Engineer: The target is an ArnR1-like winged helix-turn-helix domain-containing protein from Thermoproteus. Its site is largely helical, and the binder is a 90-residue miniprotein.

Target sequence: MEEVDADSVLGLLKILVNYGGRANIGELARTWHLTLDELYHVLNTAENLGAVKIEKNTILITRRGLDILRMKFGDLHHLVKLKADELT

Starting binder: MDKMFELLAKDAKKNPGYKELGELLEETKTLAVKKYEKEEGPLSPSKIRGIRLNIAAHFLFIVNKYKDEPGGIKEMIKQAKELVKVLKAN

Predicted starting complex, target first:
Amino acid sequence: MEEVDADSVLGLLKILVNYGGRANIGELARTWHLTLDELYHVLNTAENLGAVKIEKNTILITRRGLDILRMKFGDLHHLVKLKADELT
Amino acid sequence: MDKMFELLAKDAKKNPGYKELGELLEETKTLAVKKYEKEEGPLSPSKIRGIRLNIAAHFLFIVNKYKDEPGGIKEMIKQAKELVKVLKAN
Repeated sequence: MEEVDADSVLGLLKILVNYGGRANIGELARTWHLTLDELYHVLNTAENLGAVKIEKNTILITRRGLDILRMKFGDLHHLVKLKADELT
Repeated sequence: MDKMFELLAKDAKKNPGYKELGELLEETKTLAVKKYEKEEGPLSPSKIRGIRLNIAAHFLFIVNKYKDEPGGIKEMIKQAKELVKVLKAN
């Protein structure tokens, strides 16, 4: 399976919470300009982590997904702090 | 145009602060991608979209947190400017 980065999974979880914890797969792909191939790779990764549950065409965030998001929610600094010291 | 742009464009007609927030959103996406490129070299289109998605989703949280507060747009802009500042400092 092709590797999916943490940013895509966190973005998906944030979107799901803002939609009330669920979203339609097709609507999500169209709204956020994702190919279905890209979206299914992210969804499969999120599902394997136990962060989402997929029922037909609906994605549901799980309790574990909420816990993951709470641990990482305010940590956009990992995007910023990544390897800055290695540049010197 | 992503979902965050659609929400900001709708509200910009009523409050120009949402236009500024949209500009900060695009600047933050650009800076974050550049930061990853500086560290890791050229990024795949899929990785770039993931980074941009995470940033856009975070801005959605900022908007939703403050949208119902008096002066909430000023706080949204403050939070967005802080992200830009942090990305530029590193």

Analyst: All structures and outcomes here are computed predictions, not experimental measurements. The binder lays helix 3 across target G11, K14, N18 and W32.

Engineer: The first variant combines Y36L, H58L and N90A. What happens?

Analyst: Binder Y36 and H58 hydrogen-bond to target D7 and K14 respectively, while N90, in a loop, has no regular partner. Predicted affinity falls sharply, leaving no reliable pose. Losing those hydrogen bonds may contribute.

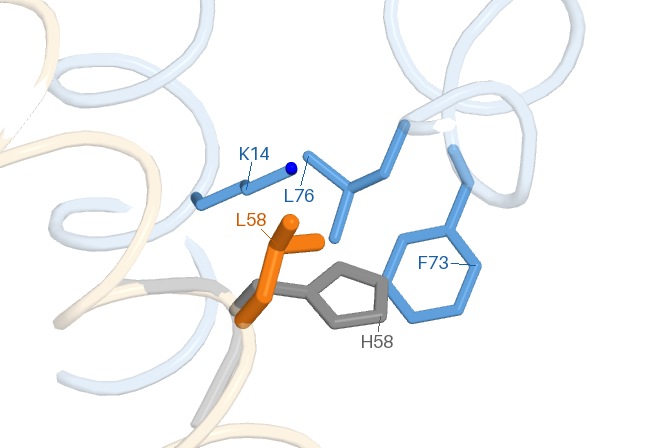
H58L near target K14, F73 and L76, with the old side chain gray, the new one orange and target residues blue. Here and below, any dashes link polar atoms that lie close in one sampled model; only those that persist from model to model count as bonds in the text.

Engineer: What about Y36R with S46R?

Analyst: Y36, in helix 2, touches target D7 and L79; S46, in helix 3, makes no lasting contact. The modelled interaction gets stronger, and both substitutions carry forward. In a shifted pose, R36 forms a salt bridge with target D7, and R46 with target E2. Pairing opposite charges probably outweighs the losses, which include binder N54's hydrogen bond to D7.

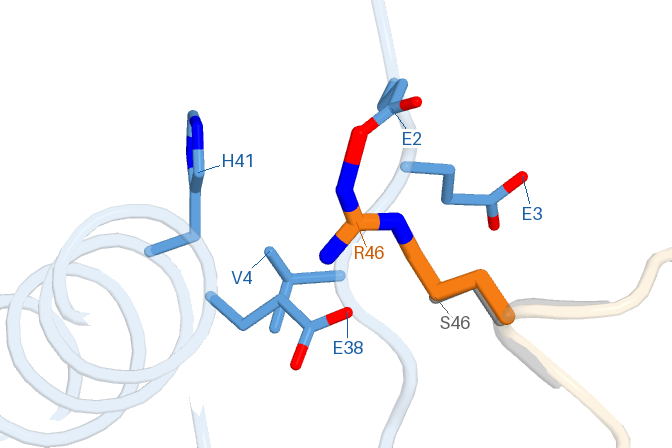
S46R near target E2, E38 and H41.

Engineer: On that background, N54L, A57S and L83F?

Analyst: In helix 3, N54 hydrogen-bonds to target K14, and A57 nestles against target G11, K14 and I15. L83, in helix 4, has no steady partner. This variant is expected to be a far weaker binder, and its placement is uncertain. I suspect the helix 3 changes, though their effects cannot be separated here.

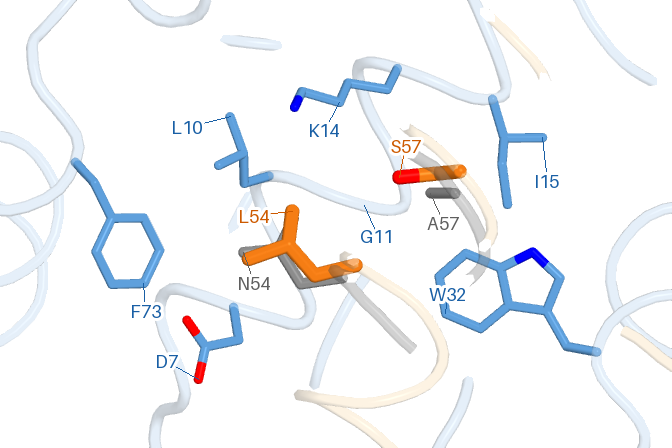
N54L and A57S among target D7, G11, K14 and I15.

Engineer: And R49N alone?

Analyst: R49, in helix 3, forms a salt bridge with target E38. Predicted affinity is essentially unchanged, and arginine stays. Asparagine only grazes E38, suggesting that this bridge contributes little.

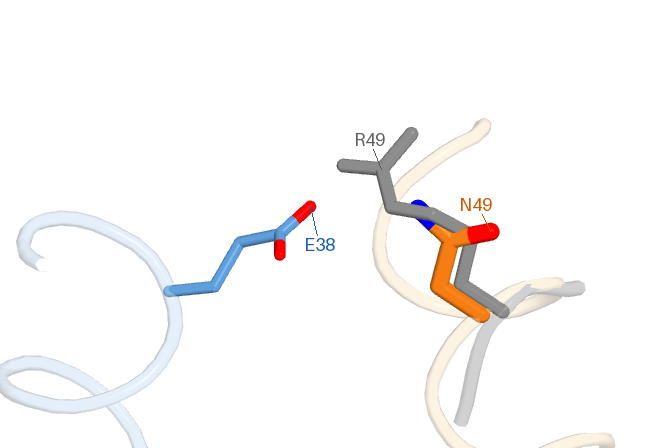
R49N beside target E38.

Engineer: How does N64T fare?

Analyst: N64, further along helix 3, hydrogen-bonds to target N18. The variant is about level by the score and is not adopted. Threonine keeps that bond and rests against N18, while the pose moves and binder K47 loses its salt bridge with target D5. Either small polar residue seems to serve.

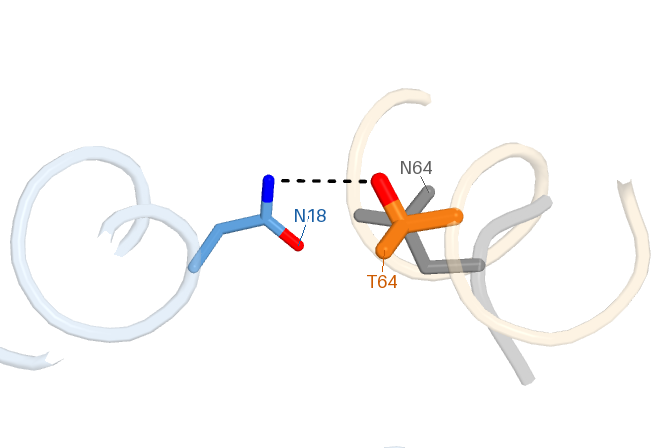
N64T beside target N18.

Engineer: What does A57S do by itself?

Analyst: The alanine's methyl group sits against target G11, K14 and I15. Serine is predicted to impair binding. It hydrogen-bonds to the backbone of G11, but the pose shifts and its I15 contact disappears. The new bond may not repay the cost of burying a hydroxyl.

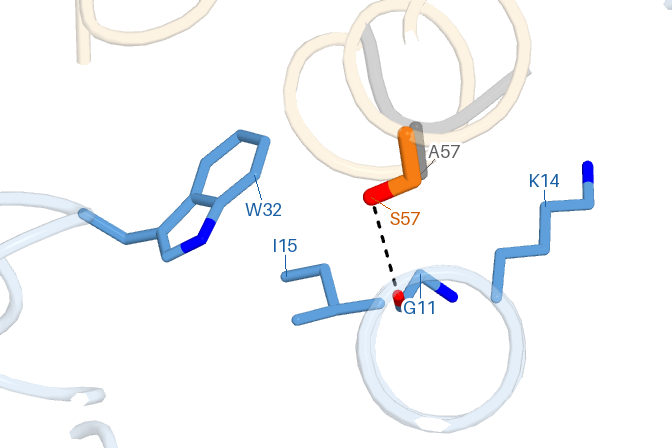
A57S among target G11, K14, I15 and W32.

Engineer: Suppose R49E, F61V and L83F come together.

Analyst: R49 pairs with target E38; F61, in helix 3, lies against target K14, V17, N18 and V80; L83 has no regular contact. The modelled interaction gets much weaker, with no dependable pose. Valine may fill too little of the ring's space, and glutamate may repel E38.

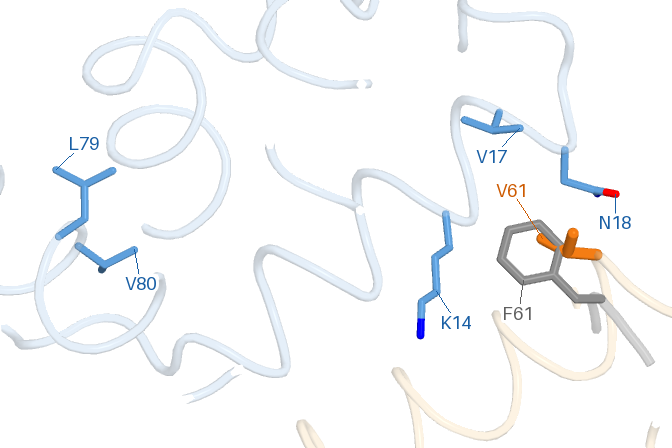
F61V near target K14, V17, N18 and V80.

Engineer: What about A57V?

Analyst: Again the alanine meets target G11, K14 and I15. Predicted affinity falls steeply, and no convincing complex emerges. Since both polar serine and nonpolar valine do worse, size is the likely constraint: helices can approach closely at a glycine, leaving little room.

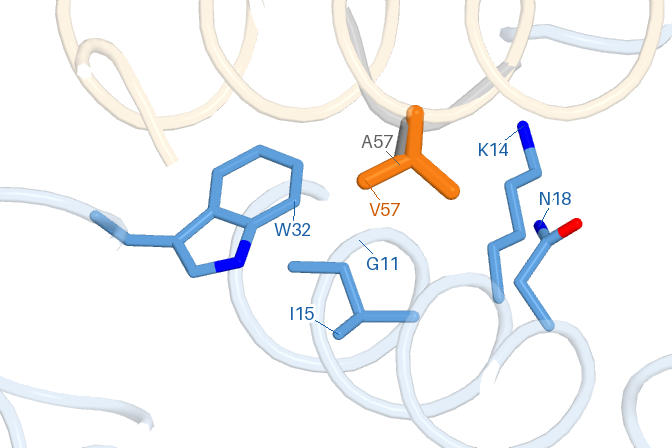
A57V among target G11, K14 and I15.

Engineer: And N54L with I62W?

Analyst: N54 touches target D7 and hydrogen-bonds to target K14, while I62, on the same helix, just brushes target V80. The pair is far inferior by the score and cannot be placed reliably. Leucine cannot supply that hydrogen bond, though tryptophan's bulk could also be responsible.

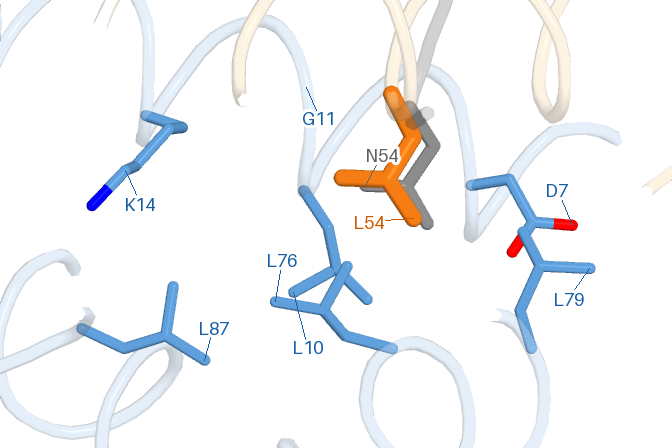
N54L near target D7, L10, G11 and K14.

Engineer: How about F61E alone?

Analyst: The ring covers target K14, V17, N18 and V80. Glutamate is predicted to impair binding severely, and the pose is unresolved. Despite the nearby lysine, this spot apparently favors a broad nonpolar surface over a negative charge.

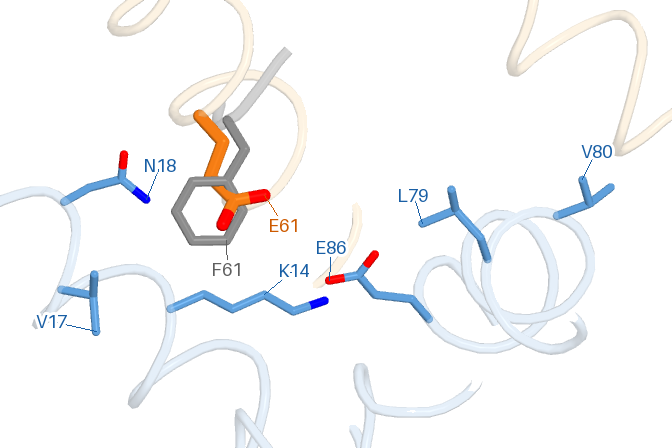
F61E near target K14, V17, N18 and V80.

Engineer: What comes of K3A, E37I and I55V?

Analyst: K3, in helix 1, leans on target T31; E37 in helix 2 and I55 in helix 3 have no consistent partners. Predicted affinity rises, making this the best design so far. A3 touches target W32 and binder E6 gains a hydrogen bond to target H33, although binder R46 and K47 lose their salt bridges. I37 and V55 still make no steady contact. Helix 1 may sit better, but no single substitution can take the credit.

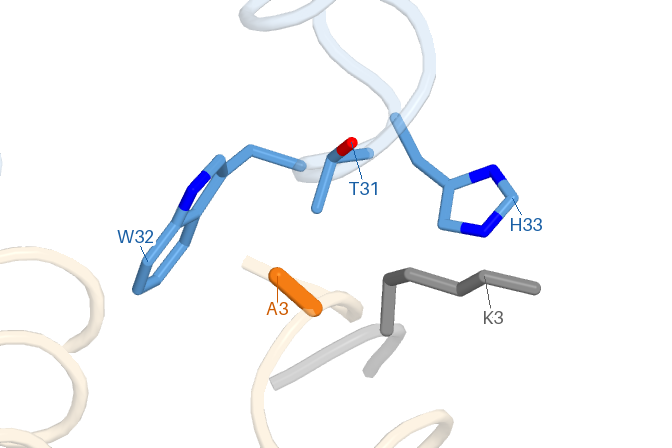
K3A near target T31, W32 and H33.

Engineer: From there, G50T with F61I?

Analyst: G50, in helix 3, skims target D5, D7 and S8, while F61 now meets target K14, V17, N18 and L79. A much weaker binder is expected, with no trustworthy pose. Threonine could crowd a close approach, or isoleucine could be a poor replacement for the flat ring.

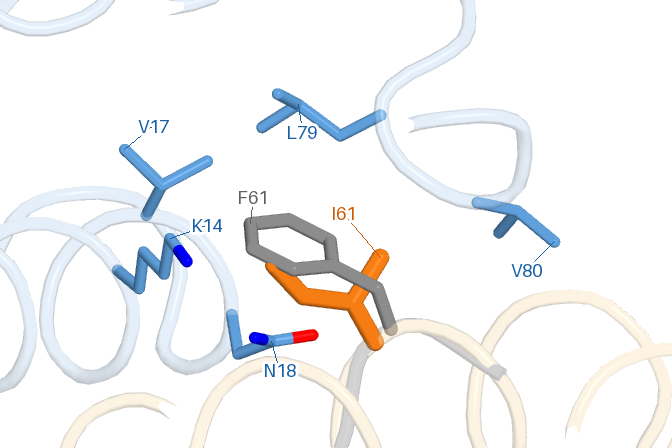
F61I near target K14, V17, N18 and L79.

Engineer: And D2S, R36Y and F61E?

Analyst: Binder D2, in a loop, scarcely reaches target H33. R36 pairs with target D7 and hydrogen-bonds to the backbone of target T88, and F61 covers the same patch. The modelled interaction weakens greatly and has no settled geometry. F61E could suffice, given its earlier effect alone, though losing the arginine may add to it.

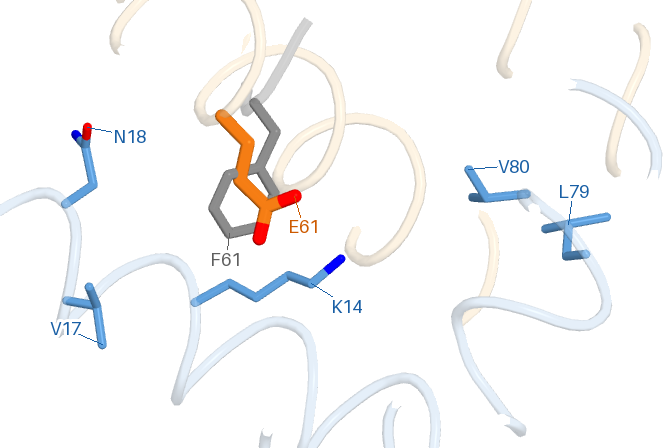
F61E among target K14, V17, N18 and L79.

Engineer: What does F5S do?

Analyst: F5, in helix 1, has no sustained target contact. The substitution is predicted to improve binding and is kept. Serine has no steady partner either, but the pose shifts and binder D2 settles against target W32. The effect may be indirect; the contacts do not clearly explain it.

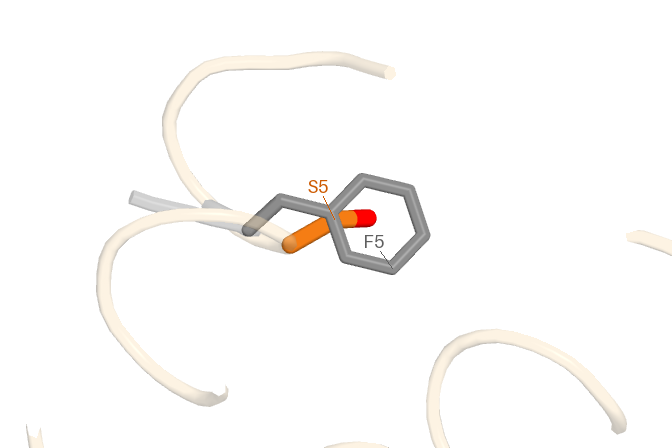
F5S, with no target residue close enough to draw.

Engineer: How about R46N, K47G and H58L?

Analyst: Along helix 3, R46 now touches target H41, K47 forms a salt bridge with target D7, and H58 hydrogen-bonds to target K14. By the score, the variant is inferior to the best design so far. N46 hydrogen-bonds to target E2, G47 hardly reaches target D5, and L58 lies against target K14, L76 and V80. These contacts may not replace the lost polar interactions, and glycine can destabilize a helix.

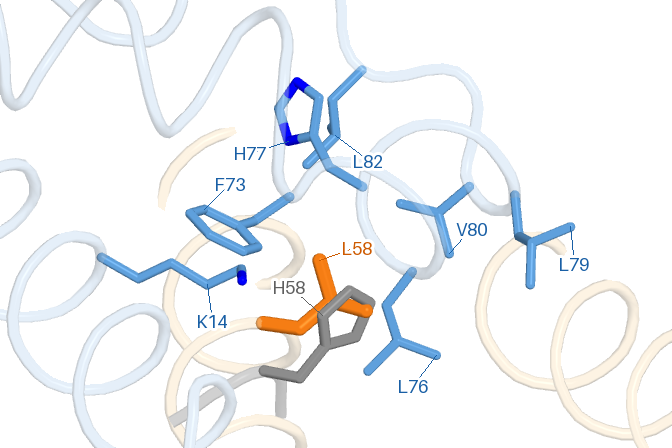
H58L near target K14, L76 and V80.

Engineer: What about R36L, R46N and N54T?

Analyst: R36 pairs with target D7, and R46 touches target H41. N54 fits against target D7, L10 and G11 while hydrogen-bonding to target K14. Predicted affinity falls a long way, with no credible pose. Removing positive charge near an acidic surface and disturbing N54 are both plausible causes.

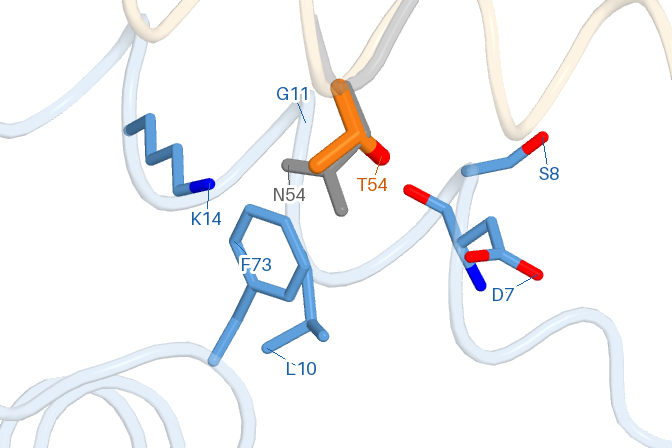
N54T among target D7, L10, G11 and K14.

Engineer: And E6K?

Analyst: E6, in helix 1, touches and hydrogen-bonds to target H33. The modelled interaction gets weaker, so glutamate stays. Lysine keeps both kinds of contact, which leaves the decline unexplained, though the reversed charge might matter.

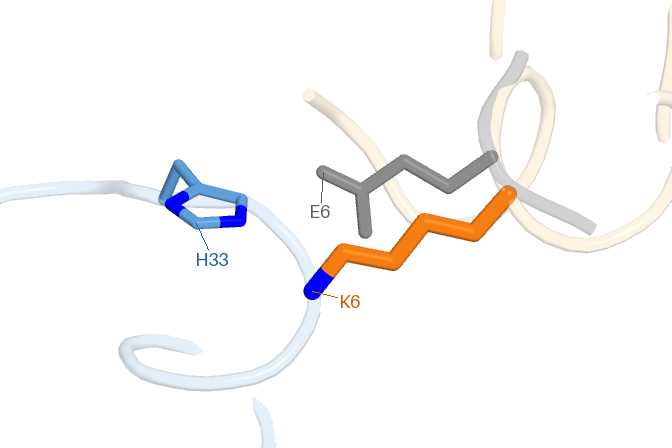
E6K beside target H33.

Engineer: Which design is best overall?

Analyst: The one carrying K3A, F5S, Y36R, E37I, S46R and I55V, which is expected to be a far stronger binder than the start.

Its sequence: MDAMSELLAKDAKKNPGYKELGELLEETKTLAVKKRIKEEGPLSPRKIRGIRLNVAAHFLFIVNKYKDEPGGIKEMIKQAKELVKVLKAN

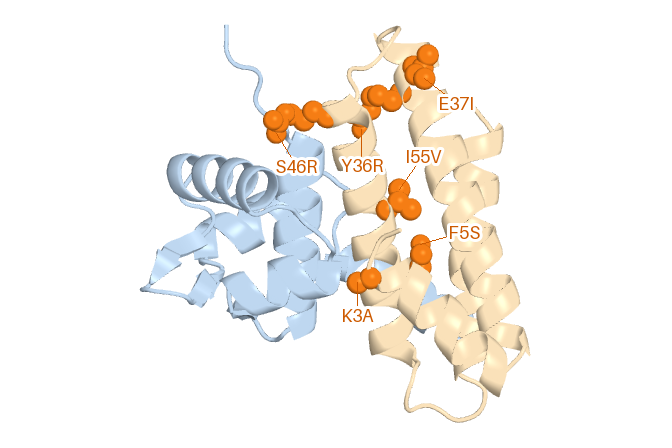
The final complex, with the target pale blue, the binder pale orange and side chains that differ from the start as orange spheres.

Engineer: What does this target want from a binder?

Analyst: The predictions favor a closely fitting helix 3, with a small alanine at 57 against target G11 and phenylalanine at 61 beside target N18. They also favor polar N54 and H58 facing target K14, and positive residues at 36 and 47 near target D7, although that evidence comes from combined substitutions. Binder A3, L53, A56 and L60 supply nonpolar contact with target W32, and glutamate is preferred to lysine at 6, beside target H33. Position 49 tolerates asparagine, and 64 tolerates threonine.

The predictions argue against enlarging residue 57 or putting glutamate at 61. Less directly, they disfavor branched aliphatic residues at 61 and the removal of polar partners for target D7 and K14.